A nanobody against a DUF1508 domain-containing protein

The nanobody covered a surface formed by a helix, a short loop with a helical turn, and the neighboring strands of a DUF1508 domain-containing protein from a Gammaproteobacteria bacterium. All structures here were modeled, and the effects on binding are estimates that no experiment has tested.

Target: MAVFEMKKDDKGFRFVLKTDSGQVLANSEIYTNKSSAQNGIDSIKKNAVDPEQYEVAQRQDGKYFFSLKAKNHQPVAHSLQYRNEVAVNKGMALMQKVASEAEVIDRS

Starting nanobody: QVQLQESGGGLVQPGGSLRLSCAASGTISRLYIMGWYRQAPGKERELVASITGDDTTYYAESVEGRFTISRDNVKNTLYLQMNSLKPEDTAMYYCRDALRRSWGQGTQVTVSS

The predicted pose of the binder on its target:
Amino acid sequence: MAVFEMKKDDKGFRFVLKTDSGQVLANSEIYTNKSSAQNGIDSIKKNAVDPEQYEVAQRQDGKYFFSLKAKNHQPVAHSLQYRNEVAVNKGMALMQKVASEAEVIDRS
Amino acid sequence: QVQLQESGGGLVQPGGSLRLSCAASGTISRLYIMGWYRQAPGKERELVASITGDDTTYYAESVEGRFTISRDNVKNTLYLQMNSLKPEDTAMYYCRDALRRSWGQGTQVTVSS
């Protein structure tokens, strides 16, 4: 089970998707208003099950991360860095499993 | 680099069954999210089913209960078992993983009497 936790700071609204144990699966972009951040959450729920909407990349230091994009190619979520390919794939698999049913906790 | 090739399509009557295959030339599947997509003439390509590295599955509402996605890590093959086929399932079917940027030729499924 996972939740979207939304916060506001001096740069705007953002959220993280995290598990009950506190593992962060994905971070949002920064949004100027709450409604845009909420639309971002809805977009993640819709797109997280679609392999085509993920992009996996490897950094020069060898670590991996993934991004999730909407159909219009706008990024809606990005992961933390993973040590290897197995780990990033496990992270994406968990996101696909939990994102669509995750509830929103608004702490803004 | 993994190469994916679709096969198993054909002409079938309504209510019939087909099993699609997506053969890989290298290590596939358990490390990447994979999916089956379909595109009917004049329509946008749509996700039909996907499977994660830990075998979590997703199905489009229009096919849930009728289609089953699976994979065989020994044969490096992704499958789509299609049962109770309907005319609206007629389409070109494609497989893809999260790392591929291009589409293959696909395999045609035609459901008509």

Residues are numbered sequentially along each chain, not by an antibody scheme. The target offered nonpolar side chains at Val49, Pro51, Val56 and Met92, bordered by acidic Asp50, Glu52 and Glu85. Each mutant was made from the best nanobody so far, the parent sequence, and compared with it.

The first mutant combined M34W, G35K and R101I. In CDR1, Met34 and Gly35 only grazed target Pro51, while Arg101 in CDR3 formed a salt bridge with target Glu55. With these mutations, predicted binding came out far weaker. No reliable complex emerged. The larger side chains may have crowded the nanobody's core or the interface, but no single mutation could be blamed.

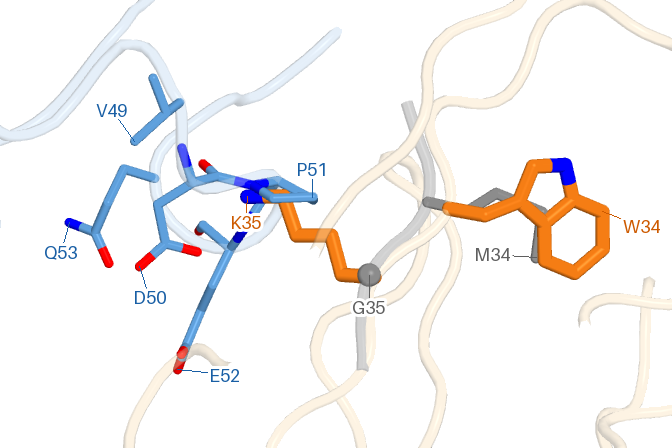
G35K and M34W laid onto the earlier pose near target Asp50, Pro51 and Glu52, with old side chains gray, new ones orange and target residues blue. Throughout, dashed lines are the polar contacts of just the one model drawn; a bond that most other predictions lack is treated as absent in the text.

A98R replaced a CDR3 alanine that lightly brushed target Pro51 and Tyr54. This mutant was expected to bind much less avidly than the parent sequence. It found no convincing pose, perhaps because the space was too tight for arginine.

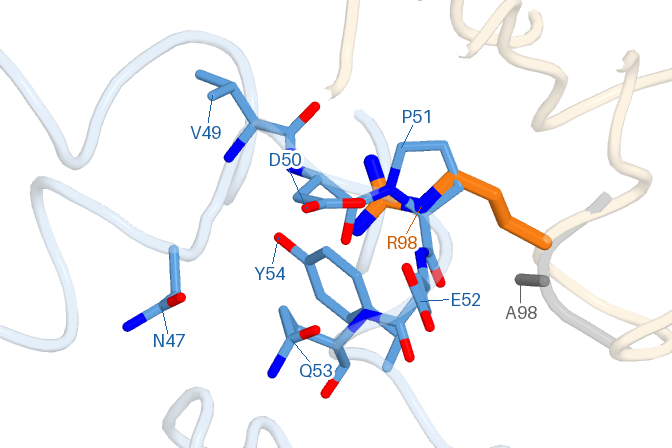
A98R laid onto the earlier pose near target Pro51, Glu52 and Tyr54.

T52Y changed a CDR2 threonine resting on Ala93 and Gln96 of the target helix. Modeled binding dropped sharply. The complex could not be placed with confidence, suggesting that an aromatic ring did not fit so close to the helix.

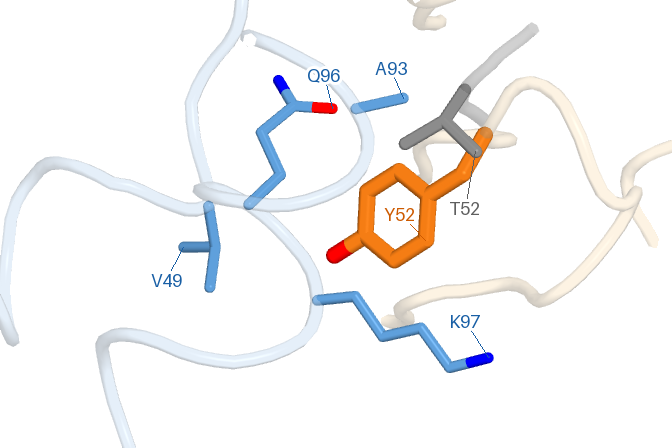
T52Y beside target Ala93 and Gln96.

S50R altered a CDR2 serine that lay against target Pro51 and hydrogen-bonded to Gln96 and the Val49 backbone. The mutant's predicted engagement with the target faded badly. No dependable pose was found, and a long, charged side chain probably had nowhere to go.

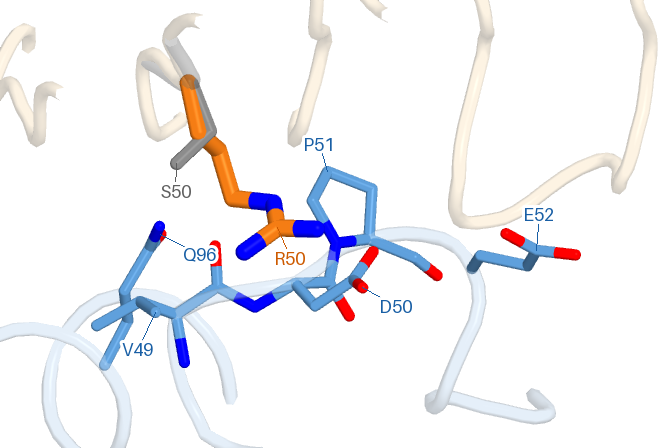
S50R laid onto the earlier pose near target Val49, Pro51 and Gln96.

T52A shortened the threonine that touched target Ala93 and Gln96. Computed binding stayed about level, and the mutation was not kept. Alanine reached both residues, so threonine's hydroxyl seemed dispensable. Elsewhere, binder Asp54 gained a salt bridge to target Lys97, while binder Tyr32 lost hold of Glu85.

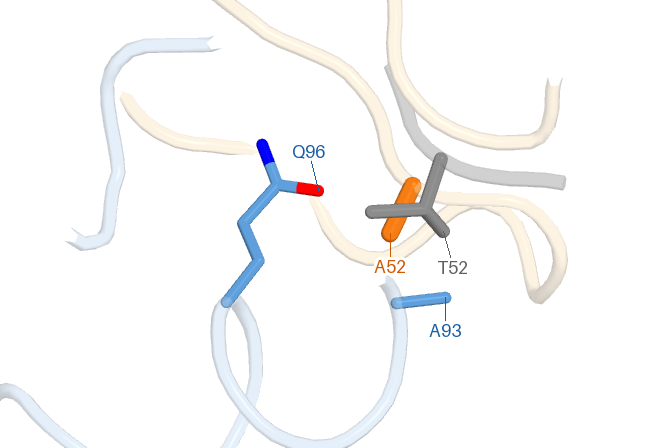
T52A beside target Ala93 and Gln96.

L99F exchanged a CDR3 leucine that sat on target Val56. With phenylalanine there, affinity was predicted to rise, and this became the parent sequence. The ring kept Val56 and also reached target Glu85, probably covering more of the surface between strand and helix.

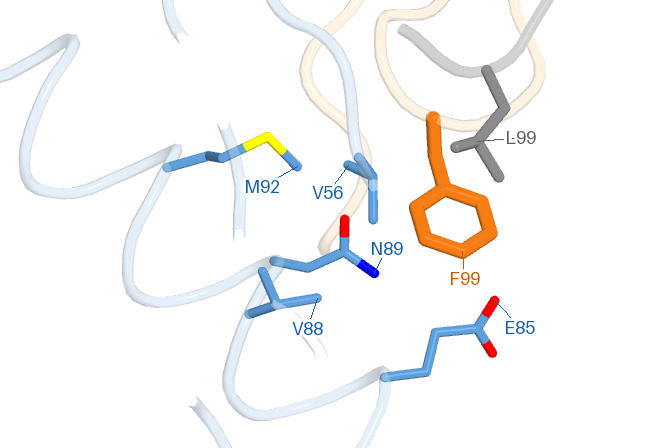
L99F among target Val56, Glu85, Val88 and Asn89.

I33L changed a CDR1 isoleucine then touching target Pro51, Met92, Ala93 and Gln96. Predicted binding came out far stronger, and the mutation was carried forward. Leucine traded Ala93 for target Tyr54. Branching farther from the backbone may have let it settle better into this hydrophobic patch, and the gain came even though binder Arg96 lost its salt bridge to target Glu52.

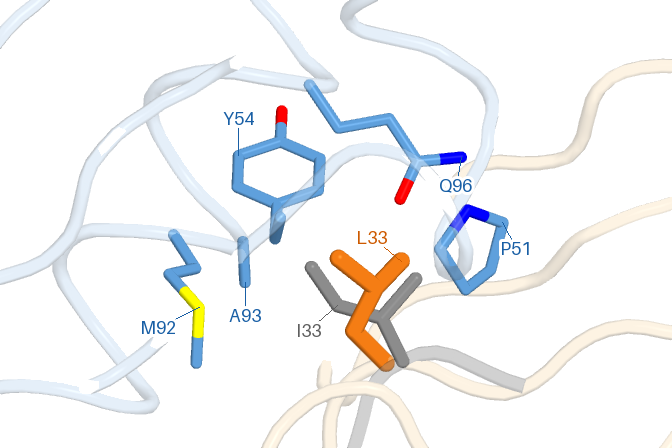
I33L among target Pro51, Tyr54, Met92 and Gln96.

Y58N replaced a CDR2 tyrosine lying against target Val49. The mutant was expected to bind less avidly than the parent sequence. Asparagine still touched Val49, but a small polar amide presumably covered it less well than a ring. Binder Thr56 also lost contact with target Lys97.

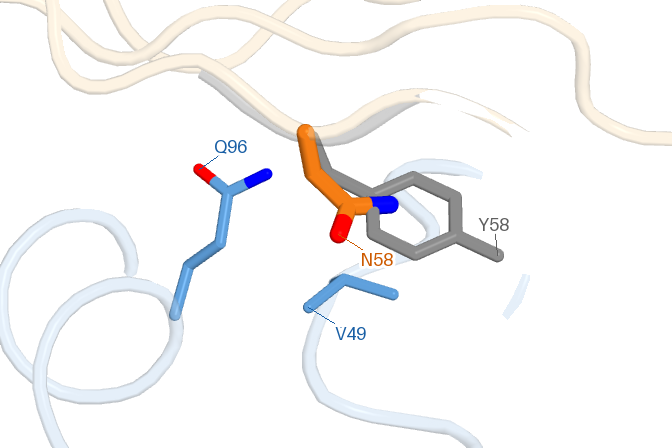
Y58N near target Val49 and Gln96.

S50G removed the side chain of the serine that touched target Pro51 and hydrogen-bonded to Val49 and Gln96. Modeled binding fell steeply. There was no trustworthy pose, so crowding could not be the whole story here; glycine may have left a cavity or loosened the strand.

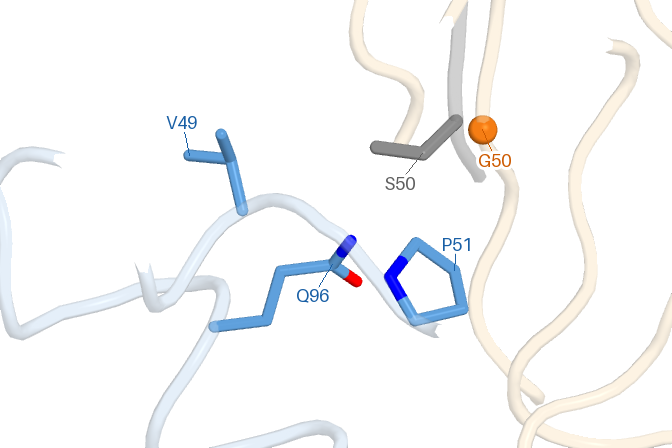
S50G near target Val49, Pro51 and Gln96.

S50N put an amide in place of that serine, again beside target Val49, Pro51 and Gln96. Predicted engagement was greatly diminished. Once more the complex was unresolved. Asparagine can hydrogen-bond, so polarity alone apparently could not substitute for serine's size and geometry.

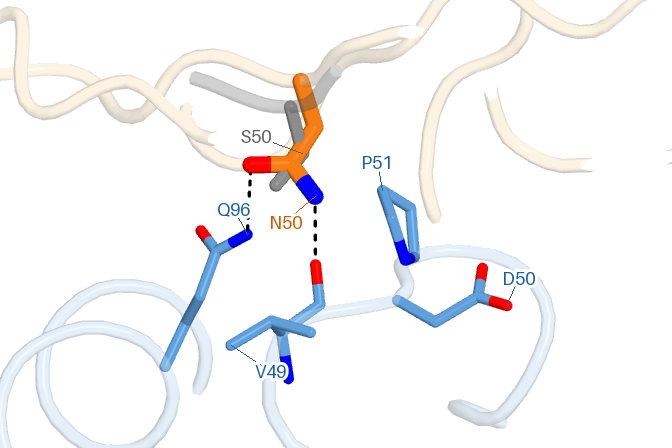
S50N near target Val49, Pro51 and Gln96.

D54E lengthened a CDR2 aspartate that formed a salt bridge with target Lys97. Computed binding went up, and the mutant became the parent sequence. Glutamate gave up the bridge and lay against target Ala93. The extra methylene may have improved packing on the helix, although the contacts did not fully explain the gain.

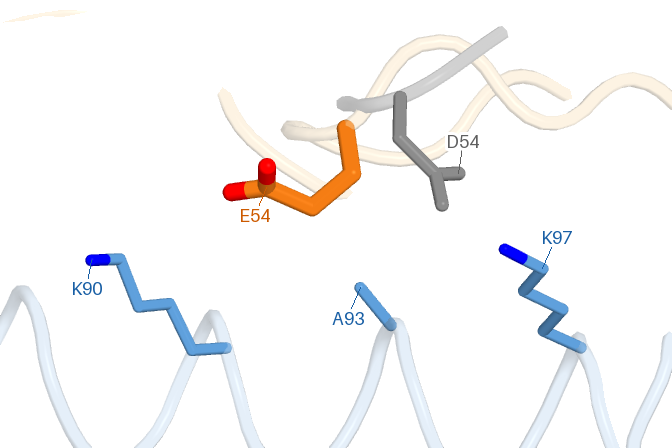
D54E near target Lys90, Ala93 and Lys97.

T52N, G53S and R101N came together. Thr52 touched target Ala93 and Gln96, Gly53 had no consistent partner, and Arg101 paired with target Glu55. With all three, affinity was predicted to rise, and they were kept. Asn52 retained Ala93 and hydrogen-bonded to Gln96, Ser53 bonded to the backbone of target Asn89, and Asn101 made no lasting contact. Binder Ser50 lost both its hydrogen bonds. The new bonds to the helix may have outweighed the losses, but no mutation could be credited alone.

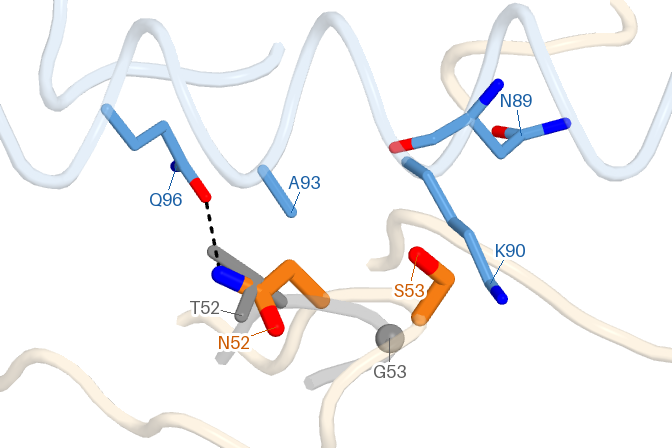
T52N and G53S along target Asn89, Lys90, Ala93 and Gln96.

Y58Q replaced the tyrosine, which now touched both target Val49 and Gln96. Predicted binding came out far weaker. Glutamine kept only Val49, and binder Leu33 slipped off target Met92. As with asparagine, an amide seemed a poor substitute for a broad aromatic face.

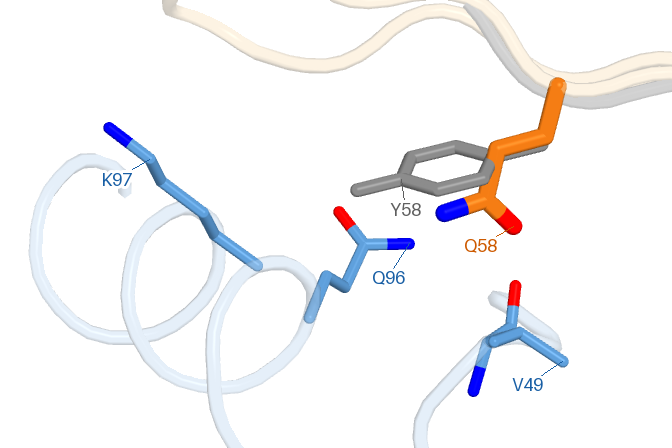
Y58Q near target Val49, Gln96 and Lys97.

S50I changed the serine, whose remaining contact was target Pro51. This mutant was expected to bind much less avidly. Isoleucine touched both Pro51 and Val49, while binder Glu54 left target Ala93. Its bulk may have nudged CDR2 out of position, consistent with a site closely fitted to serine.

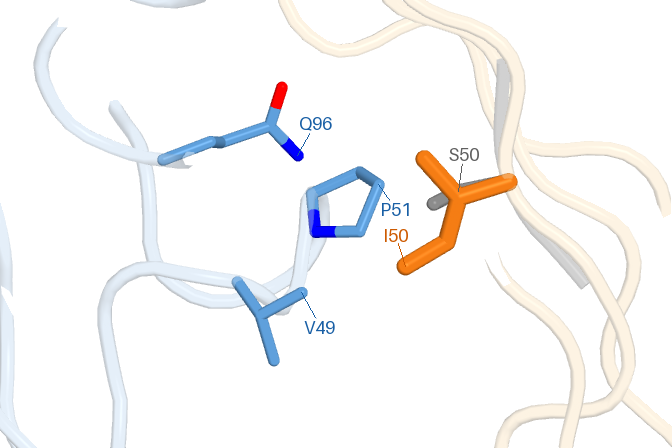
S50I near target Val49, Pro51 and Gln96.

F99R replaced the phenylalanine, by now nestled among target Val56, Tyr64, Glu85, Val88 and Asn89. Modeled binding dropped sharply. Arginine made a salt bridge with Glu85 but abandoned the rest of the pocket. An exposed ion pair probably could not repay the lost hydrophobic packing.

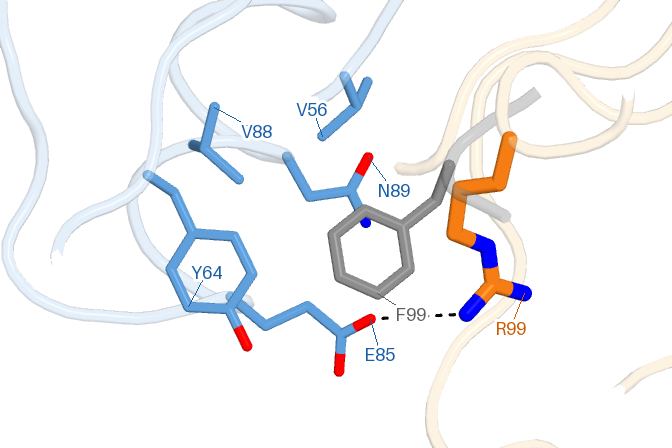
F99R among target Val56, Tyr64, Glu85, Val88 and Asn89.

L33F enlarged the leucine resting on target Pro51, Tyr54 and Met92. Predicted engagement remained about steady, and leucine was retained. Phenylalanine kept those contacts and added target Gln96, so the patch apparently had room for a ring without rewarding it.

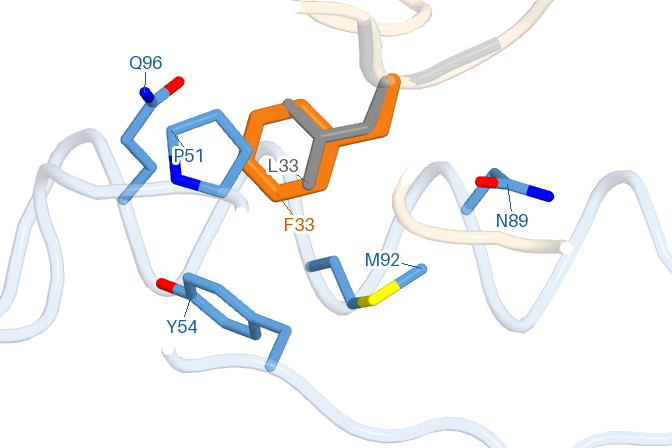
L33F among target Pro51, Tyr54, Met92 and Gln96.

F99E put an acid in place of the ring that contacted target Val56, Tyr64, Glu85, Val88 and Asn89. Computed binding went down. Glutamate touched Val56 and hydrogen-bonded to Asn89, but lost Tyr64 and Val88 and sat near the like charge of Glu85. A new salt bridge from binder Arg100 to Glu85 may have softened the loss. Neither charge appeared to suit this pocket.

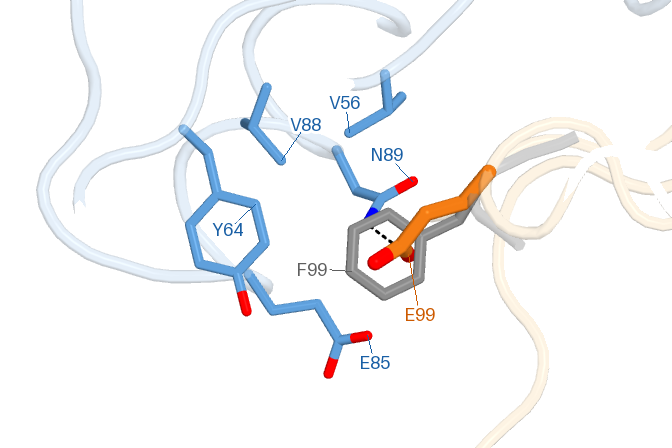
F99E among target Val56, Tyr64, Glu85, Val88 and Asn89.

A98V enlarged the alanine, which now sat against target Pro51. With valine there, affinity was predicted to fall steeply. Valine made no stable target contact, and binder Tyr37 switched its hydrogen bond from target Asp50 to Glu52. As with arginine, added bulk probably disturbed a close fit.

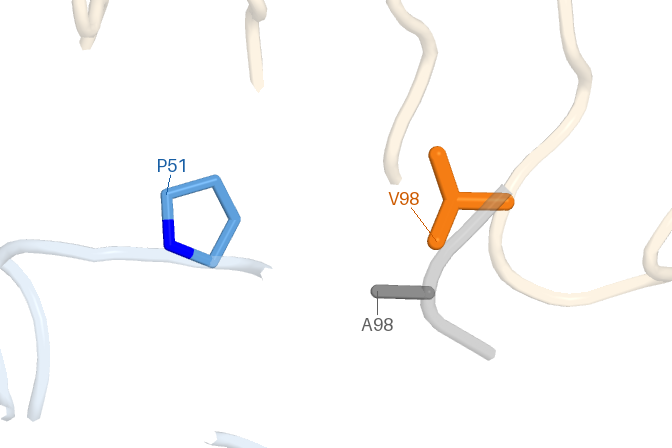
A98V beside target Pro51.

The best design overall carried I33L, T52N, G53S, D54E, L99F and R101N. Its interface was modeled with confidence, and it was predicted to bind far better than the starting nanobody.

Final nanobody: QVQLQESGGGLVQPGGSLRLSCAASGTISRLYLMGWYRQAPGKERELVASINSEDTTYYAESVEGRFTISRDNVKNTLYLQMNSLKPEDTAMYYCRDAFRNSWGQGTQVTVSS

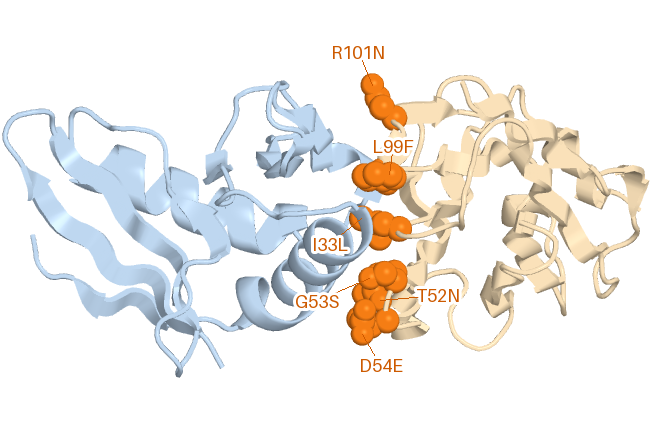
The final complex, with the target pale blue, the binder pale orange and side chains that differ from the start as orange spheres.

The predictions favored hydrophobic side chains at three binder positions: leucine or phenylalanine at 33 against target Pro51, Tyr54 and Met92, phenylalanine at 99 in the pocket around Val56, Tyr64 and Val88, and tyrosine at 58 over Val49. Close to target Pro51, they favored small residues, serine at 50 and alanine at 98. Along the target helix, they favored glutamate at 54 and, as a set with Asn101, the compact hydrogen bonders Asn52 and Ser53. Binder Tyr32 and Tyr37, never mutated, hydrogen-bonded to the target's acidic rim. The changes to avoid were charge at 99, amides at 58, a bulky ring at 52, anything larger at 98, and any of the replacements tried for Ser50.